Q: What are the two sequences?

A: The target is an Hpt domain-containing protein from Cupriavidus: MTGRIGANDIGPALGGITRGDGALFRELVDRLLQAMAEDLAGLSRAVNAGDWRAAASHVHRIKGSGGLTRYPAMVAAAEDLEQALGRARPVAIRRRMPRFLEAAGALDAELRRLAIGTDAGDAASKSSIF

The starting binder is a nanobody, numbered sequentially along its chain: QVQLQESGGGLVQAGGSLRLSCAASGRYSEIFQMGWFRQAPGKEREFVAAIYVNFGVTKYVDSVKGRFTISRDNSKNTVYLEMNSLKPEDTAVYYCGAAEGYRYDPISVSGYDYWGQGTQVTVSS

Structure prediction before any mutation:
């Protein structure tokens, strides 16, 4: 059961929300990319300043993006990091950050792939353009 | 604009050590990650090590784990690559890369906005 949901499910999850509306799908992907970039930058600054409360707010918003895209690895990594941030424990925060950043990077990569559009679908329908 | 200057390369015997430095200068807002890549003759540029500057999180290619260490100075605009137990297979031009924004994958060349000119590392047997 756990192998059913992962990074490869992000497109279908957003497709379900947007109900086949391609323009809405693209806008949602673009908004998620912008939100991720803003929160990762904010998290970077918060961690550098030792502001664990601000860091937790950014992680919480990224967790929301993980939930919306039905990406459980993102949600799990964010929850794990939130616990360490809530206890203000720098060693635990550093230990949990790599898993969180890896999940965030995978989500970002899939969103960027989706923003370019489906390669096979678009290529097949437009192969006669050349 | 960010300018990157590598230094510390040279010729060393197998089993030896080198320390590479990469200093960032110029006008930029914030560097989020810096990394080291290497290119041997006839090969593509490959990832070696990266650091997310403010997070202190590091990443290494498997072949250098336990032998190489990436670090930064307190100013956050210079990174180091300490290379120990060097092997002839480590012979390459080593390039420093930097990114002003968070990137999906620190191990990809496309994840970096700026590059240095490279510094040669030669490990003789």
């Amino acid at each position: 059961m756990t192998g059913r949901i992962g990074a490869n499910d992000i497109g279908p999850a957003l497709g379900g929300i947007t109900r086949g509306d391609g323009a809405l799908f693209r806008e949602l992907v673009d908004r998620l990319l912008q939100a991720m970039a803003e929160d990762l930058a904010g998290l970077s600054r918060a961690v550098n300043a030792g502001d664990w409360r601000a860091a937790a707010s950014h992680v919480h918003r990224i967790k929301g993006s993980g939930g919306l895209t039905r990406y459980p690895a993102m949600v799990a990594a964010a929850e794990d990091l939130e616990q360490a941030l809530g206890r203000a424990r720098p060693v635990a925060i550093r230990r949990r950050m790599p898993r969180f950043l890896e999940a965030a990077g995978a989500l970002d990569a899939e969103l960027r792939r989706l923003a370019i559009g489906t390669d096979a679908g678009d290529a097949a329908s437009k192969s006669s353009i050349f | 604009q960010v300018q990157l200057q590598e230094s510390g390369g040279g010729l060393v015997q197998a089993g030896g050590s080198l320390r590479l430095s990469c200093a960032a200068s110029g006008r930029y807002s914030e560097i989020f990650q810096m990394g080291w890549f290497r290119q041997a003759p006839g090969k593509e540029r490959e990832f070696v090590a990266a650091i997310y500057v403010n997070f202190g999180v590091t990443k290494y290619v498997d072949s250098v784990k336990g032998r190489f260490t990436i670090s930064r100075d307190n100013s956050k605009n210079t990174v180091y690559l300490e290379m120990n137990s060097l092997k002839p297979e480590d012979t390459a031009v080593y390039y420093c890369g930097a990114a002003e924004g968070y990137r999906y994958d620190p191990i990809s060349v496309s994840g970096y906005d700026y590059w240095g000119q490279g510094t040669q590392v030669t490990v003789s047997s």

Q: Where is the site?

A: It lies on the target's helices, from L40 to N48 and from M97 to R112, and includes a hydrophobic patch of L43, V47, M97 and L101. All structures and binding effects here are computed estimates that await experimental confirmation. Each trial mutates the incumbent, the best binder so far.

Q: Trial 1 makes F55Y and V57W in CDR2. F55 sits against target L43, S44, V47, M97 and L101, and V57 against M97, P98 and L101. Is this a worse binder than the start?

A: Yes, it is predicted to be far worse, and no reliable pose emerges. A hydroxyl and a bulky indole may crowd the patch, though their effects cannot be separated.

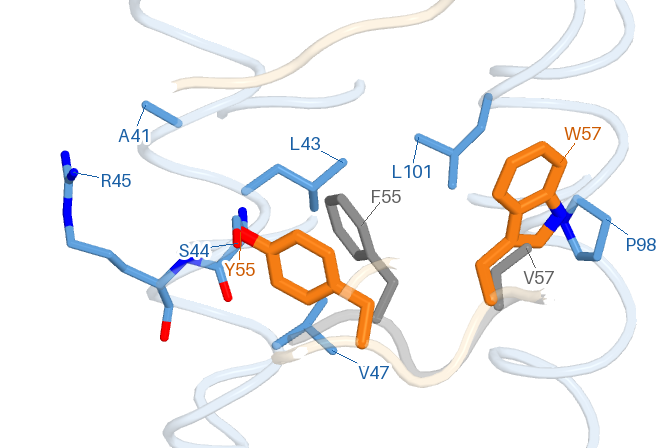
F55Y and V57W near target L43, V47, P98 and L101, with old side chains gray, new ones orange and target residues blue. Dashes in these pictures mark polar contacts in a single prediction; only those that persist from model to model count as bonds in the text.

Q: Trial 2 makes Y102F and Y104F in CDR3. Y102 touches target L40 and hydrogen-bonds to the backbone of L101, while Y104 lies on G105, A106, D108 and A109. Does the nanobody bind better?

A: Yes, predicted binding is better, and this becomes the incumbent. The pose shifts. F102 keeps target L40 without the hydrogen bond, and F104 meets L40, A104, G105 and D108. Shedding hydroxyls may let one or both rings settle onto nonpolar surface.

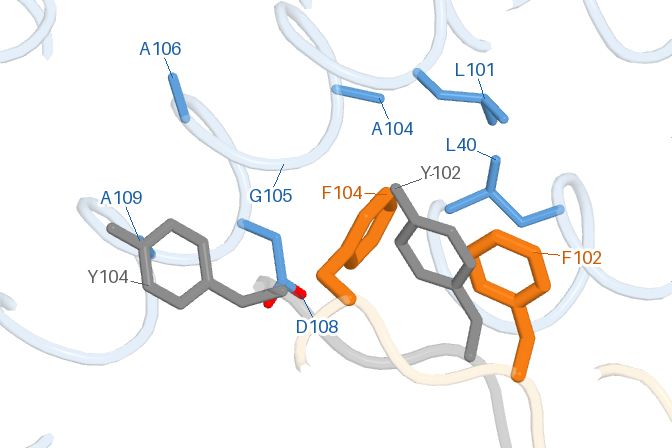
Y102F and Y104F beside target L40, L101, G105 and D108.

Q: Trial 3 pairs E30D in CDR1 with F55Y. E30 forms a salt bridge with target R45, and F55 fills the hydrophobic patch. Does binding survive intact?

A: No, it is predicted to weaken greatly, with no dependable placement. The shorter aspartate might miss R45, or the tyrosine hydroxyl might suit the patch poorly.

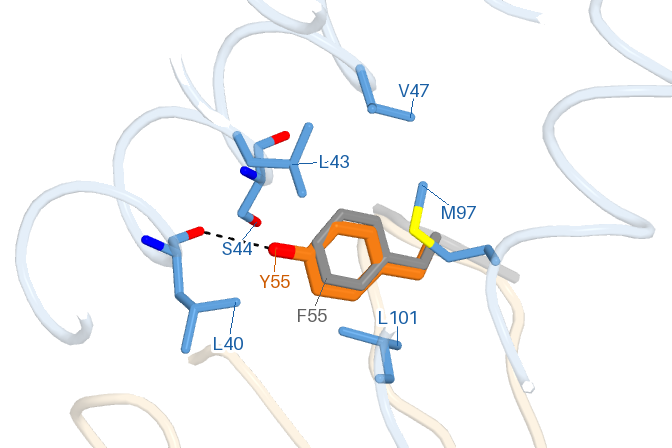
F55Y among target L43, S44, V47, M97 and L101.

Q: Trial 4 changes the same two residues, with E30W and F55G. Would the complex be more or less stable?

A: Much less stable in the model, which cannot place the binder with confidence. Tryptophan cannot form the salt bridge and glycine leaves no side chain for the patch, so either could be responsible.

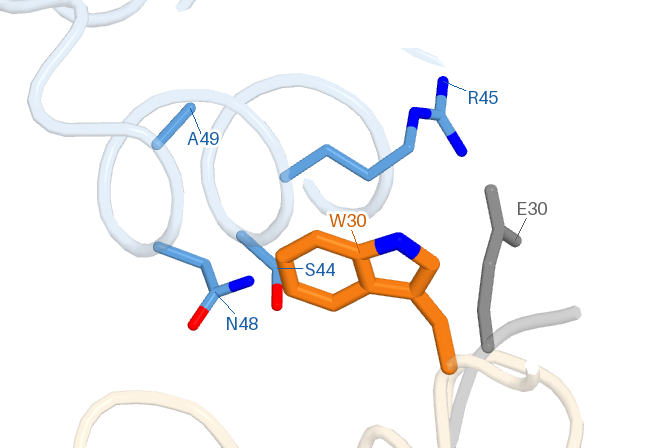
E30W near target S44, R45 and N48.

Q: Trial 5 makes N54L and F104R. N54, in CDR2, hydrogen-bonds to target S44 and touches N48, while F104 covers L40, A104, G105 and D108. Does the pair improve or spoil binding?

A: It is expected to spoil it badly, and the pose is uncertain. Leucine cannot make asparagine's side-chain hydrogen bonds, and arginine brings charge to a largely nonpolar spot. Both are plausible costs.

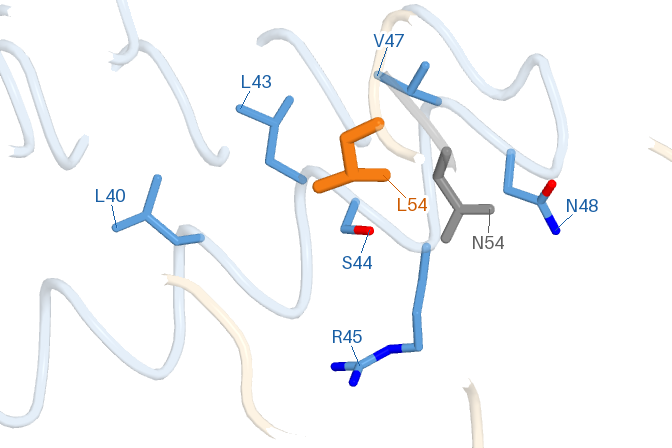
N54L near target S44, V47 and N48.

Q: Trial 6 makes Y52F and F104P. Y52, in CDR2, leans on target L101, and F104 still spans L40, A104, G105 and D108. Is the result worse than the incumbent?

A: No, it is predicted to bind better, and both mutations are carried forward. The pose shifts, bringing binder R103 near the like-charged target R112, but F52 and P104 keep their predecessors' partners. Proline may stiffen the loop and phenylalanine may suit the leucine, though neither is tested alone.

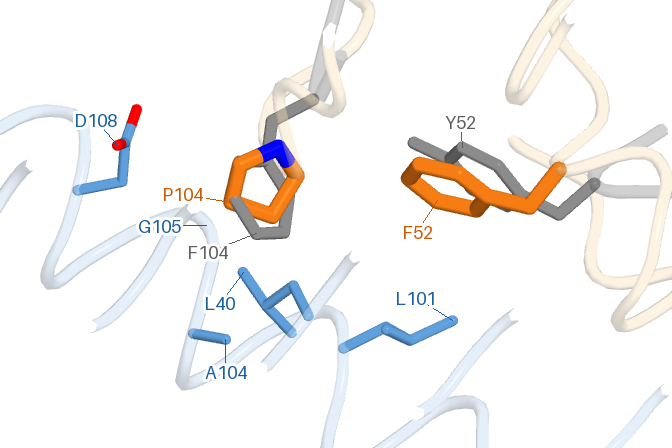
Y52F and F104P with target L40, L101, A104, G105 and D108.

Q: Trial 7 is V57L alone, where valine touches target M97, P98 and L101. Is binding better?

A: No, the prediction is far worse. L57 keeps target M97 and P98 but loses L101. The compact, beta-branched valine probably fits this spot in a way the longer leucine cannot.

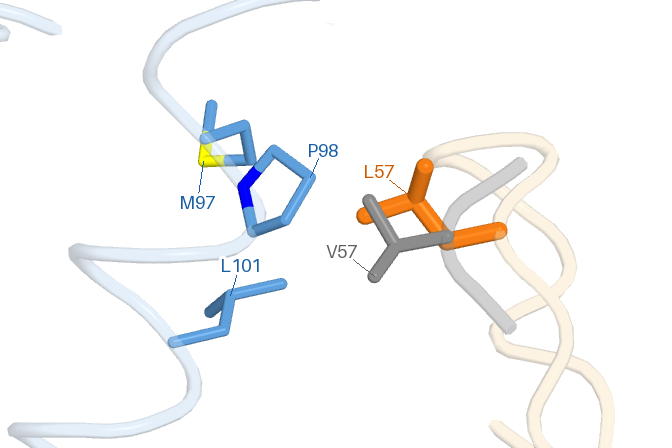
V57L beside target M97, P98 and L101.

Q: Trial 8 combines V57L, at that same spot, with R103S in CDR3. R103 lies against target R112, positive beside positive. Does binding hold up?

A: No, computed binding falls sharply. L57 again misses target L101, and S103 makes no lasting contact. Removing the like charge does not rescue V57L, and its own effect remains unknown.

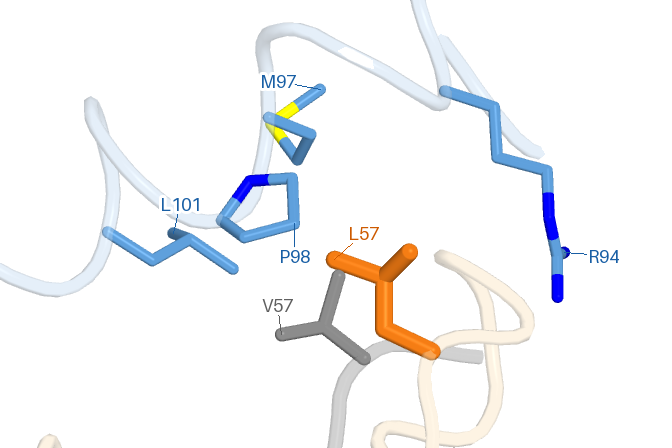
V57L with target R94, M97, P98 and L101.

Q: Trial 9 makes F102Y and P106E in CDR3. F102 now touches target L40, A41, S44 and L101, while P106 has no steady partner. What happens to the stability of the complex?

A: It is predicted to be much less stable. Y102 reaches only target G105, and E106 finds no partner. Binder F32 picks up target L40, while P104 loses D108. The hydroxyl may displace the ring, or losing proline may loosen the loop.

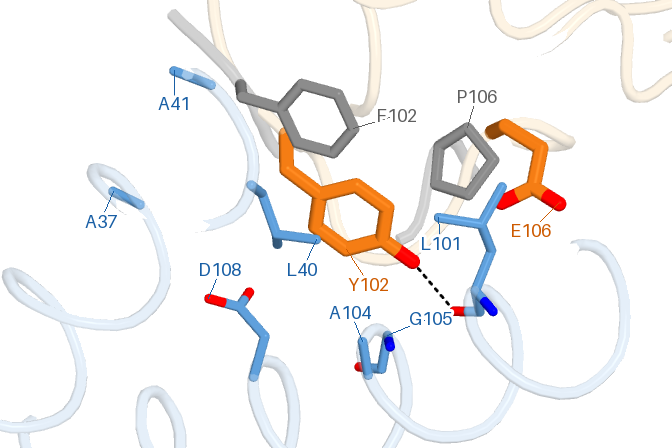
F102Y and P106E with target L40, A41, L101 and G105.

Q: Trial 10 is G101T, at a CDR3 glycine that makes no steady contact with the target. Does it help or harm binding?

A: It is predicted to help, and it joins the incumbent. T101 makes no steady contact either, so the contacts do not explain the gain. Threonine might restrain a flexible loop.

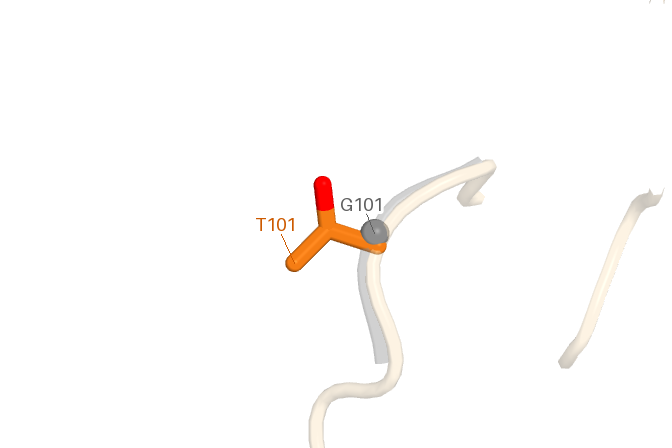
G101T, with no target residue close enough to be drawn.

Q: Trial 11 is F55M, replacing the ring that touches target L43, S44, V47, M97 and L101. Is this a worse binder?

A: No, predicted binding is about the same, and the incumbent stays. M55 keeps all those partners except V47, suggesting that a flexible hydrophobic side chain can stand in for the ring.

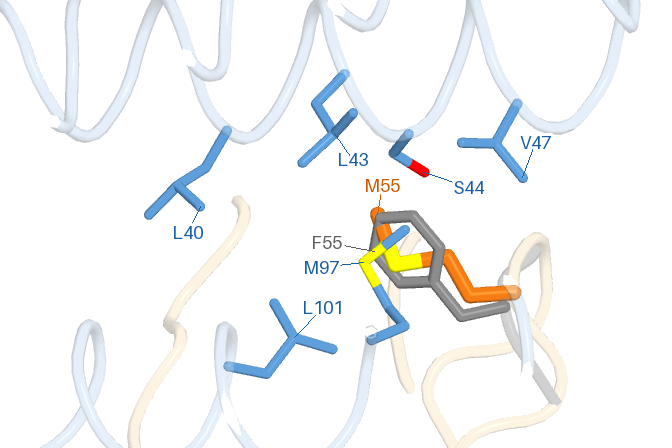
F55M among target L43, S44, V47, M97 and L101.

Q: Trial 12 makes E30V and F102V. E30 rests on target R45, and F102 on L40, A41, S44 and L101. Does it bind better?

A: No, worse, by the prediction. V30 still touches target R45, while V102 meets A37, L40 and A41 but loses S44 and L101. Binder F32 trades target A41 for L40, and P104 loses A104. Valine may be too short to bridge the helices, though the lost charge at position 30 could also matter.

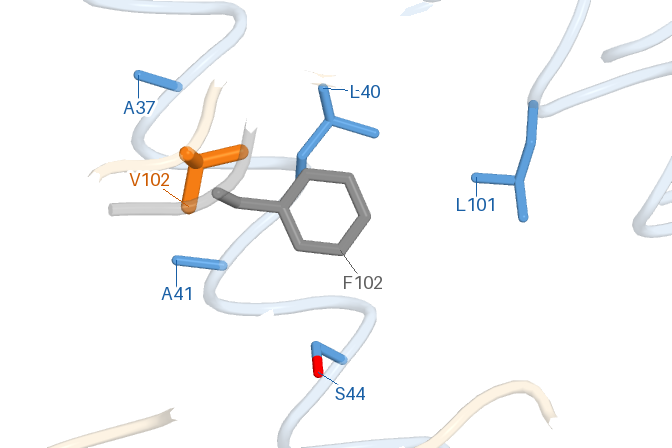
F102V with target A37, L40, A41, S44 and L101.

Q: Trial 13 is P104F, at the proline covering target L40, A104, G105 and D108. Does binding survive intact?

A: No, modelled binding weakens greatly. F104 moves to target L101 and E102. Binder E30 loses target R45, F102 loses S44, and R103 leaves R112. Phenylalanine served here earlier, so the preference for proline may depend on the loop and pose that have developed since.

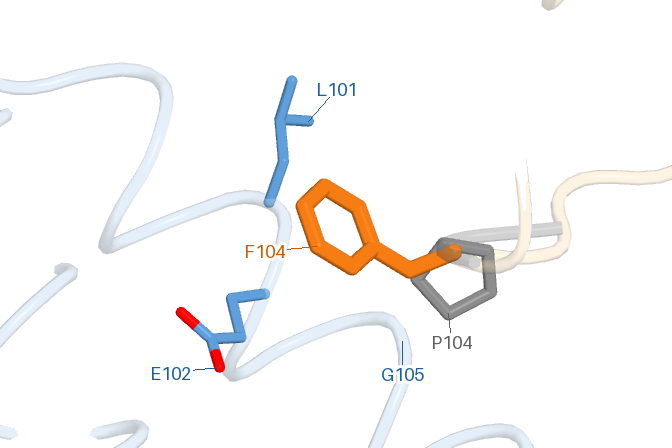
P104F near target L101, E102 and G105.

Q: Trial 14 is F55Y by itself, on the patch of target L43, S44, V47, M97 and L101. Is the complex more or less stable?

A: Less stable, the model predicts. Y55 gains a hydrogen bond to the backbone of target S44 but loses L43, and binder V57 loses M97. The new bond apparently does not repay the disturbed packing.

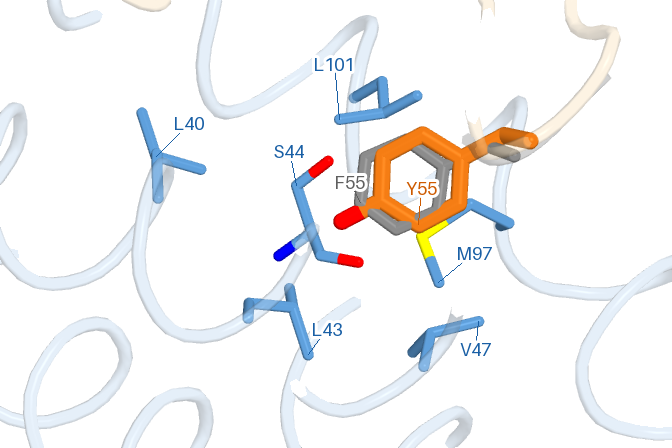
F55Y beside target L43, S44, V47 and M97.

Q: Trial 15 makes F55L and F102E. F55 occupies the patch, and F102 spans target L40, A41, S44 and L101. Do these improve or spoil binding?

A: They are predicted to spoil it severely. The binder takes a different pose, with L55 on target R31 and L32, and E102 on G67 and L68, each making a backbone hydrogen bond. A smaller side chain and an acid probably cannot hold the original hydrophobic site together.

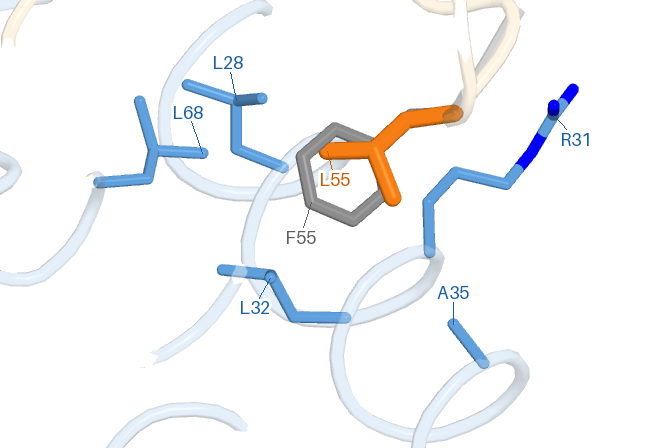
F55L near target L28, R31, L32 and L68.

Q: Trial 16 replaces the same two rings through F55I and F102N. Is it worse than the incumbent?

A: Yes, far worse in the prediction. The binder again sits elsewhere, with I55 touching target L32 and hydrogen-bonding through the backbone to R31, and N102 on V75. Losing both aromatic anchors is the likely cause, but their shares are unknown.

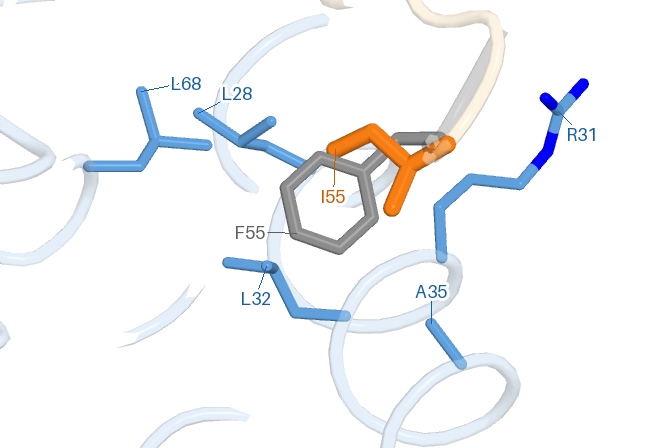
F55I near target L28, R31, L32 and A35.

Q: Trial 17 makes F102Y and P104W. F102 touches target L40, A41, S44 and L101, and P104 touches L40, A104, G105 and D108. Does the nanobody bind better?

A: No, it is expected to bind far worse. Y102 keeps only target L40, and W104 lies on L101, G105 and D108. Binder N54 adds packing against target S44. The larger side chains may keep CDR3 from seating closely.

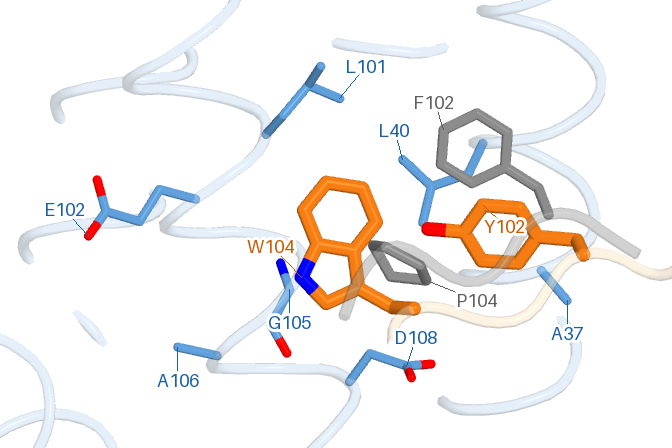
F102Y and P104W with target L40, L101, G105 and D108.

Q: Which design is best overall?

A: The incumbent from trial 10, which differs from the start by Y52F, G101T, Y102F and Y104P. It has a confident modelled interface and far better predicted binding than the start: QVQLQESGGGLVQAGGSLRLSCAASGRYSEIFQMGWFRQAPGKEREFVAAIFVNFGVTKYVDSVKGRFTISRDNSKNTVYLEMNSLKPEDTAVYYCGAAETFRPDPISVSGYDYWGQGTQVTVSS

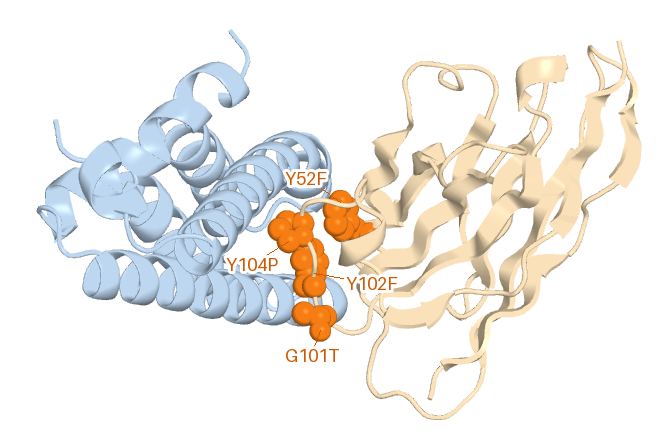
The final complex, with the target pale blue, the binder pale orange and side chains that differ from the start as orange spheres.

Q: What does this target want from a binder?

A: The predictions favor closely fitted hydrophobic side chains. Binder position 55 needs phenylalanine or methionine against target L43, M97 and L101, with valine at 57 and F52 also on target L101. In CDR3 they favor F102 bridging target L40 and L101, P104 over target A104 and G105, and threonine at 101, which may act indirectly.

Around that core, binder E30 and F32 meet target R45, N54 hydrogen-bonds to target S44, and framework K76 to target N48, though none of these is tested alone. The predictions argue against tyrosine at binder position 55, leucine at 57 and a return to phenylalanine at 104. Less directly, since these come in pairs, they discourage small or polar side chains at 102 and replacing the rings at 55 and 102 together.